The target was an ankyrin repeat domain-containing protein from the Bacteroidota/Chlorobiota group: MDEYDAKVLIAFGETFSGNEELLNWLLNNGFQELAALSSSIRGSREAADWLMKNGYPHFVALDLAIDHNQDSYNWLMKNGYSFYATFADACNKDEMAIKWFQDNDLKVFLFLVAKINHFRDNQTFDYHKLRF

The starting design was a 68-residue minibinder: MSREQYFRGLLRANELAASGDATEAELDRLSLEVLEEFVETEEFEEFSARERRSLREAVRRLRRKVEA

Backbone model:
């Protein structure tokens, strides 16, 4: 994820709040893997399958690590994707991971953390309503 | 920061961690800063008029949230 320009990452982050304009921009500008990652994090098994088949297993592992999958977290760490593991830690409110992004002038990734967490909080609220 | 420095920092923070969390409000303020800086760049102007309008609305929405 650190290989993407800020423009691309900001567009990616806005897709978590349902911005279809920027989702289409990602698809039309050669960033379909980020559109798929957004869709996968937002619950699409089809998008997760696409990521796996198209050479993005580390994005699938990131998605799972955000959801507390320890095996996926360990896979990221062992396979040279510690940046993604740190990002998953930040999504799970690990103070040291958040501070690391702040200290390294990687604020755009904390913007992404906020967008993903806002999505997850709304999803949790929907779950509670469905428990009736 | 090297991966080794990151991991040693992670281990040290786990040993010394206080129970404080970054708040949603703190991340929202940081997100607003990121978006406000971006909409002043040449990269922002490369988006279509419709795309730029949606991003400006996102800025306004987040600013209202932060200032509430």

The site was mostly helical. Binder helix 1 lay against target Ile10, Lys107, Val108, Leu110 and Phe111, while helix 2, a loop and helix 3 met target Lys7, Glu14, Asn19, Glu21, Leu22 and Trp25. Every structure and outcome here was computed, with a predicted interface score taking the place of experiment. Each mutant was compared with the baseline, the best design up to that point.

The first mutant combined Gly9 to Phe, Phe38 to Ser and Arg50 to His, and ranked far lower. Binder Gly9 had only grazed target Met96, but Phe38 had rested on target Lys7 and Ile10, and Arg50 had formed a salt bridge with target Glu21. No reliable complex was predicted, perhaps because serine lacks the ring's bulk and histidine is short and mostly neutral.

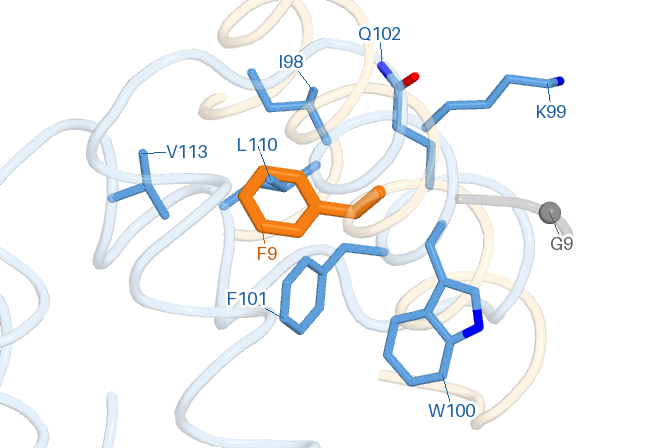
Gly9 to Phe, overlaid on the baseline pose near target Ile98, Trp100 and Phe101, with the old residue gray, the new one orange and the target's residues blue. In every panel, a dashed line is a polar contact in that particular model; the text follows the consensus of the predictions, so the two can differ.

Asp21 to Gly, Glu42 to Asp and Glu51 to Gln were together predicted to weaken binding. Binder positions 21 and 42 had no lasting target contact before or after. Gln51 kept the glutamate's packing on target Leu22 and Trp25 and also reached target Glu21. The contacts did not explain the decline, though glycine may have loosened helix 1.

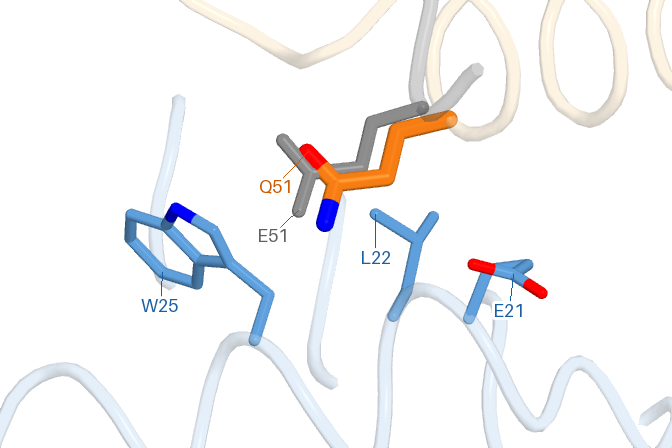
Glu51 to Gln beside target Glu21, Leu22 and Trp25.

Arg3 to Pro, Tyr6 to Phe and Phe38 to Pro gave a much inferior score, and the binder could not be placed with confidence. Of these binder residues, only Phe38 had steadily touched the target. Proline there would remove the ring from target Lys7 and Ile10 and, lacking a backbone NH, could distort helix 1.

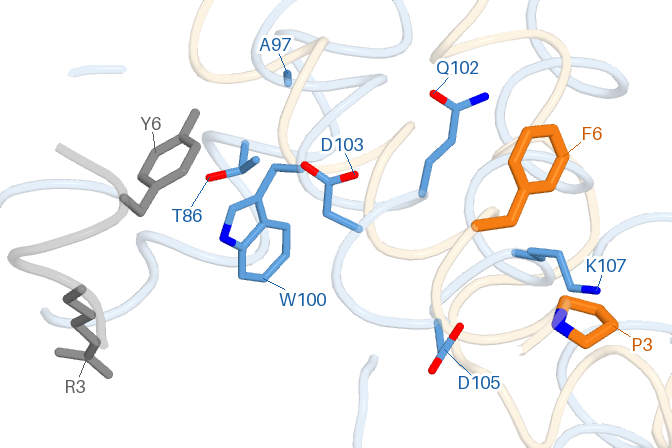
Tyr6 to Phe and Arg3 to Pro, overlaid on the baseline pose near target Thr86, Ala97 and Trp100.

Leu10 to Tyr with Ala58 to Ile was predicted to impair binding severely. Binder position 10 still only brushed target Met96, while position 58, in helix 3, went from skimming target Glu14 to packing on it. The pose moved, and binder Val34 left target Ile10. The extra bulk may have displaced the binder.

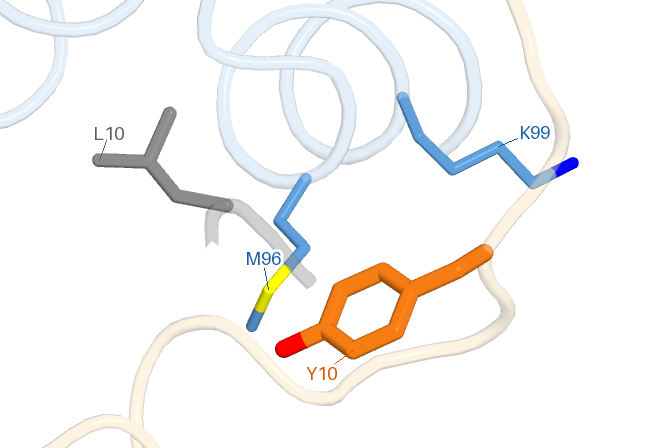
Leu10 to Tyr near target Met96 and Lys99, with the old binder overlaid on the new pose.

A mutant carrying Ala13 to Leu and Phe38 to Met ranked far below the baseline and had no dependable pose. Binder Ala13 had made no steady target contact. Methionine is hydrophobic but flexible, and may have been a poor substitute for a flat ring against target Lys7 and Ile10.

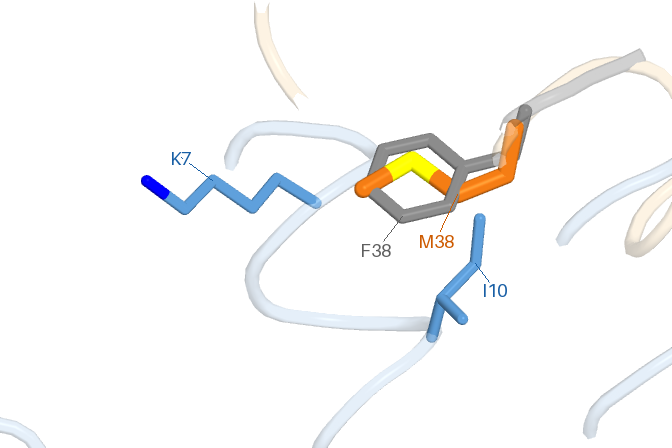
Phe38 to Met beside target Lys7 and Ile10.

Leu10 to Ala and Phe47 to Arg were predicted to weaken binding greatly, leaving the pose uncertain. Binder Leu10 had been marginal to the interface, whereas Phe47, in the loop, had packed on target Lys7, Leu22 and Trp25. Arginine would bring positive charge to a largely nonpolar patch beside a lysine.

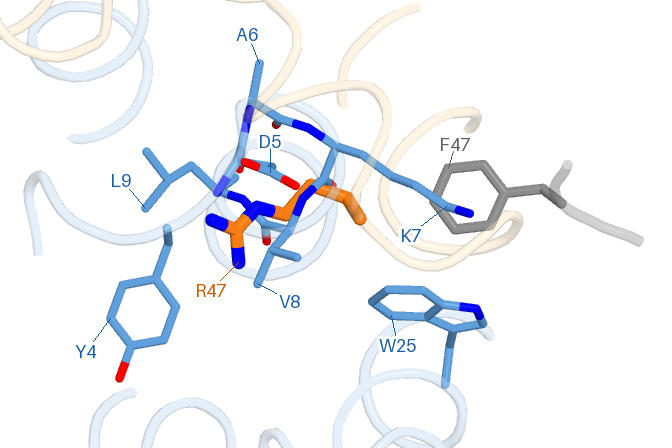
Phe47 to Arg, overlaid on the baseline pose near target Lys7 and Trp25.

Pairing Leu30 to Phe with Phe38 to Leu also ranked much lower, with no trustworthy placement. Binder Leu30 had lain against target Lys107 and Leu110. The exchange kept both helix 1 positions hydrophobic, which suggested that shape mattered at one or both.

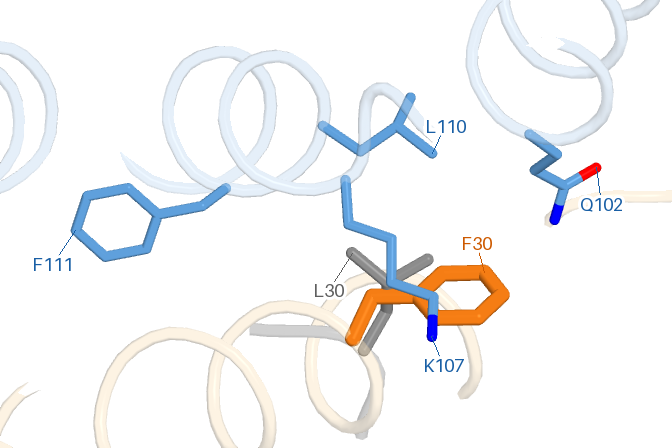
Leu30 to Phe among target Gln102, Lys107, Leu110 and Phe111.

Ala22 to Ser, Phe47 to Val and Ala58 to Gly were far inferior by the score and yielded no reliable complex. Binder Ala22 had no steady contact, and Ala58 had scarcely reached target Glu14. Valine was probably too small to span target Lys7, Leu22 and Trp25, and glycine may have destabilized helix 3.

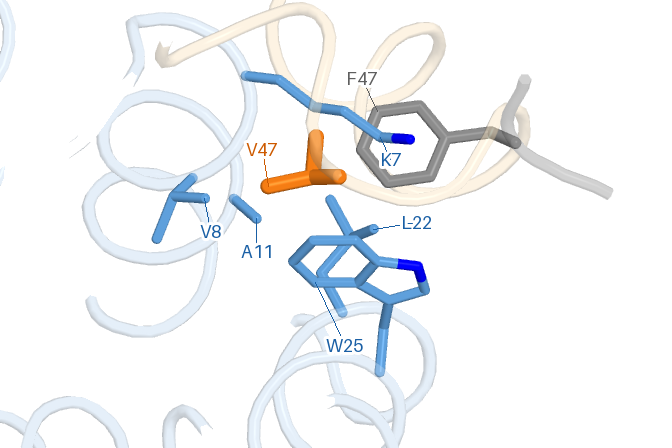
Phe47 to Val, overlaid on the baseline pose near target Lys7, Leu22 and Trp25.

With Asn14 to Leu and Arg50 to Glu, predicted binding weakened sharply and the pose was unresolved. Binder Asn14 had not steadily engaged the target. Reversing the charge at position 50 removed the positive partner of target Glu21, a plausible cost.

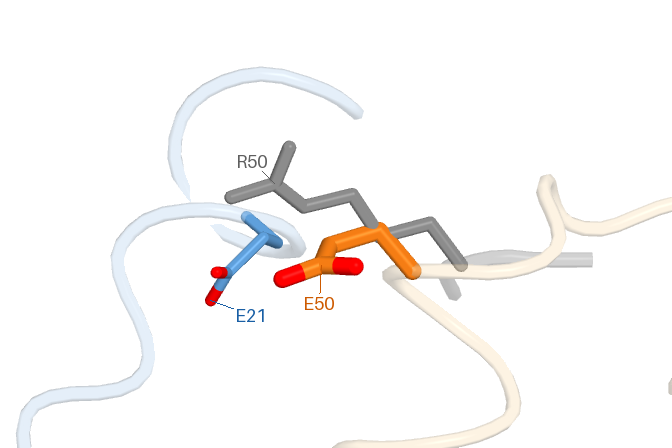
Arg50 to Glu beside target Glu21, in the mutant carrying Asn14 to Leu.

Ala22 to Leu with Arg50 to Glu ranked lower. Binder position 22 stayed clear of the target, while Glu50 sat near target Glu21, replacing a salt bridge with likely repulsion. Because a pose survived here, the charge reversal probably did not account for all of the previous mutant's loss.

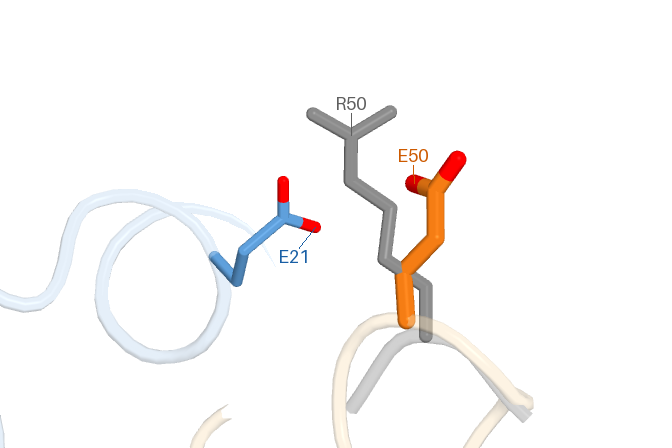
Arg50 to Glu beside target Glu21, in the mutant carrying Ala22 to Leu.

Leu30 to Val and Glu43 to Gln were predicted to strengthen binding, and this mutant became the baseline. Binder Val30 still packed on target Lys107 and Leu110. In helix 2, Glu43 had sat near the like-charged target Asp5. Neutral Gln43 avoided that pairing, stayed against target Lys7 and hydrogen bonded to its backbone. This may have outweighed binder Val34 leaving target Ile10 as the pose shifted, although neither replacement was tested alone.

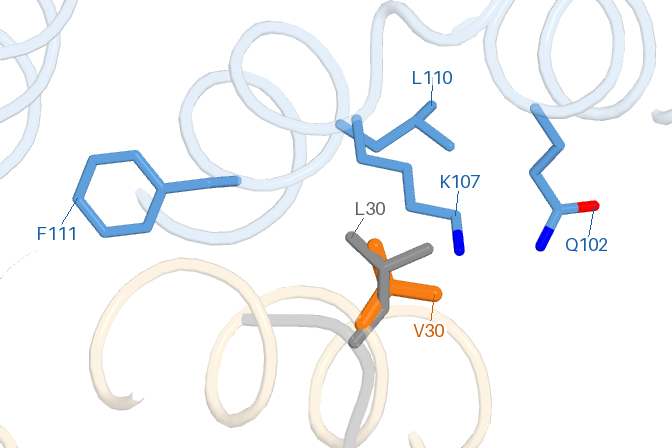
Leu30 to Val among target Gln102, Lys107, Leu110 and Phe111.

Val34 to Trp, Leu35 to Met and Phe38 to Ile ranked far below the new baseline, without a credible pose. Binder Val34 had nestled among target Lys107, Val108 and Phe111, and Leu35 had also touched Phe111. Tryptophan may have overfilled that space, while isoleucine removed the ring from target Lys7 and Ile10.

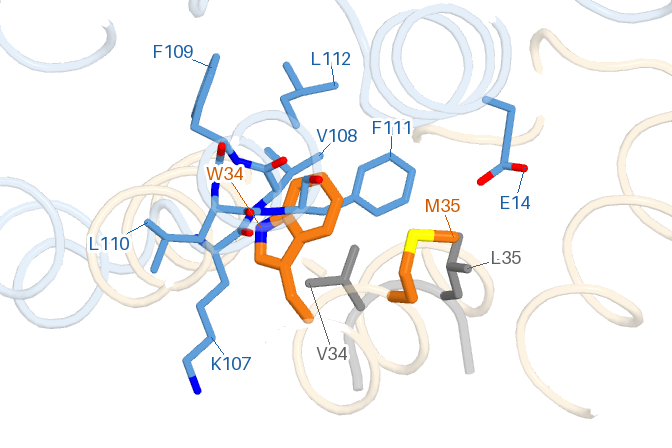
Val34 to Trp and Leu35 to Met, overlaid on the baseline pose near target Lys107, Val108 and Phe111.

Leu16 to Ala with Leu62 to Ala was superior by the score and was carried forward. Neither binder position steadily touched the target before or after. Elsewhere, binder Glu24 gained a salt bridge with target Lys93 and binder Leu27 gained packing on target Ile98 and Val113, while binder Leu55 left target Glu14. The effect seemed indirect, perhaps through resettling of the binder's helices.

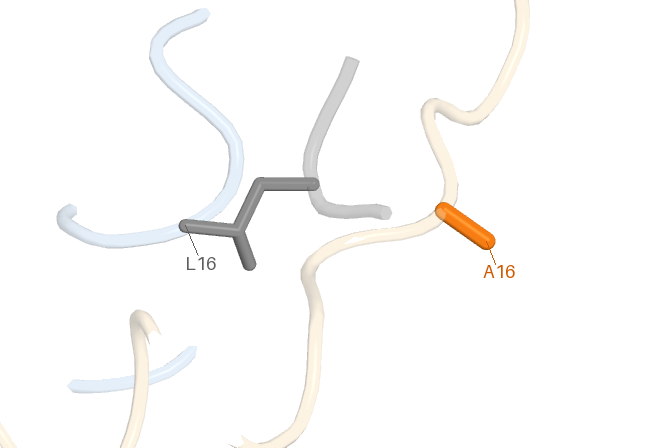
Leu16 to Ala, with the old binder overlaid on the new pose and no target residue near enough to draw.

Phe7 to Arg, Leu11 to Glu and Phe38 to Val were predicted to impair binding heavily, and no firm pose emerged. In this baseline, binder Phe7 packed on target Thr86, Ala97 and Trp100, and binder Leu11 on target Met96. Both became charged, while valine offered target Lys7 and Ile10 much less surface.

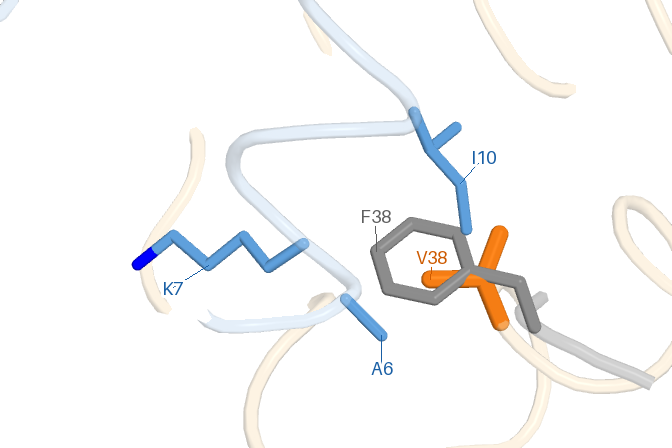
Phe38 to Val beside target Ala6, Lys7 and Ile10.

Phe7 to Glu, Glu26 to Phe and Ser31 to Ala ranked higher and formed the next baseline. Binder position 26 traded a hydrogen bond with target Gln102 for packing on Gln102 and Ile98. Ala31 stayed against target Phe111, a ring that should suit a methyl better than a hydroxyl, and binder Glu51 regained target Trp25. Binder positions 7 and 11 lost their target contacts, which therefore appeared dispensable.

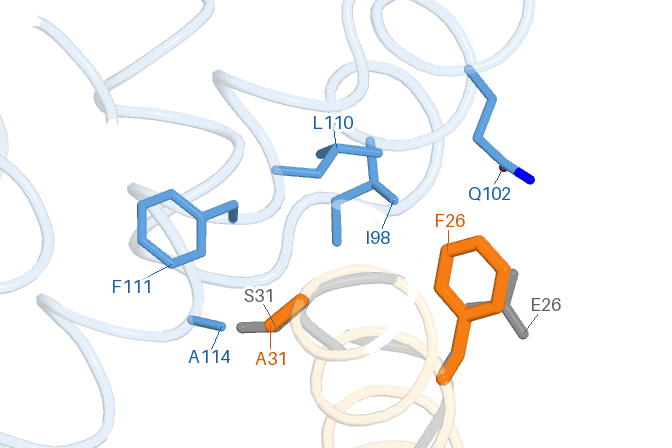
Glu26 to Phe and Ser31 to Ala near target Ile98, Gln102 and Phe111.

Val30 to Phe together with Phe38 to Tyr was far inferior by the score. Binder Phe30 kept target Lys107 and Leu110 and added Gln102, while Tyr38 remained on target Lys7 and Ile10. These contacts left the drop unexplained, though crowding at position 30 or a poorly accommodated hydroxyl at 38 was possible.

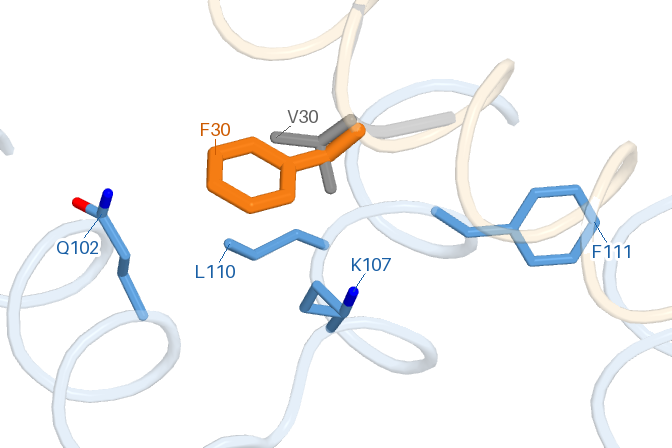
Val30 to Phe among target Gln102, Lys107, Leu110 and Phe111.

Leu35 to Tyr and Glu37 to Arg left predicted binding essentially unchanged and were not kept. Binder Tyr35 retained target Phe111, exchanged packing on Ile10 for Glu14, and hydrogen bonded to Glu14 and Lys115. Binder Leu55 also returned to target Glu14. However, Arg37 put a like charge beside target Lys107, where Glu37 had made a salt bridge, so gains and losses may have cancelled.

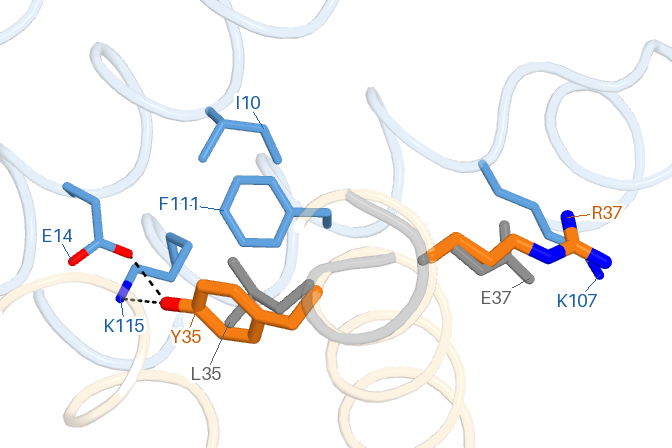
Leu35 to Tyr and Glu37 to Arg near target Glu14, Lys107, Phe111 and Lys115.

The best design carried Phe7 to Glu, Leu16 to Ala, Glu26 to Phe, Leu30 to Val, Ser31 to Ala, Glu43 to Gln and Leu62 to Ala. It ranked far higher than the start, with a confidently predicted interface: MSREQYERGLLRANEAAASGDATEAFLDRVALEVLEEFVETEQFEEFSARERRSLREAVRRARRKVEA

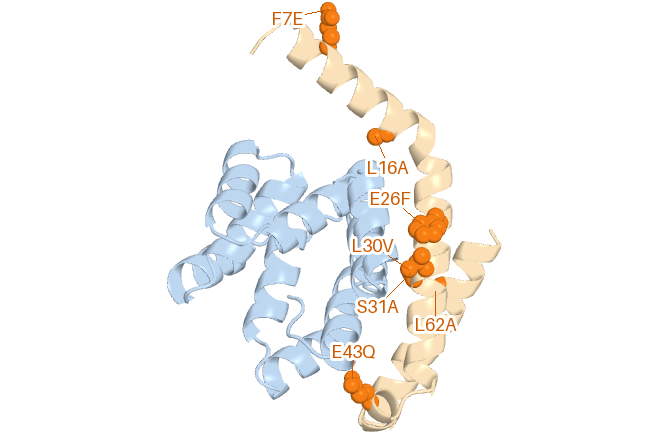
The final complex, with the target pale blue, the binder pale orange and side chains that differ from the start as orange spheres.

For this target, the predictions favored a hydrophobic face on binder helix 1, with Phe26 and Leu27 on target Ile98, Val30 on target Leu110, and Ala31, Val34 and Leu35 around target Phe111. They also favored phenylalanine at binder position 38, against target Lys7 and Ile10, and at 47, against target Lys7, Leu22 and Trp25. Every mutant altering either ring ranked far lower, although each carried other replacements too.

Around this packing, the favored design matched the target's charges. Binder Glu33 and Glu37 paired with target Lys107, Glu46 with target Lys7, Arg50 with target Glu21, and Arg61 with target Glu14, while neutral Gln43 bonded to the target backbone. With the same caution about combined replacements, the predictions argued against large rings at binder positions 30 and 34, loss of the positive charge at 50, and new glycines or prolines within the helices.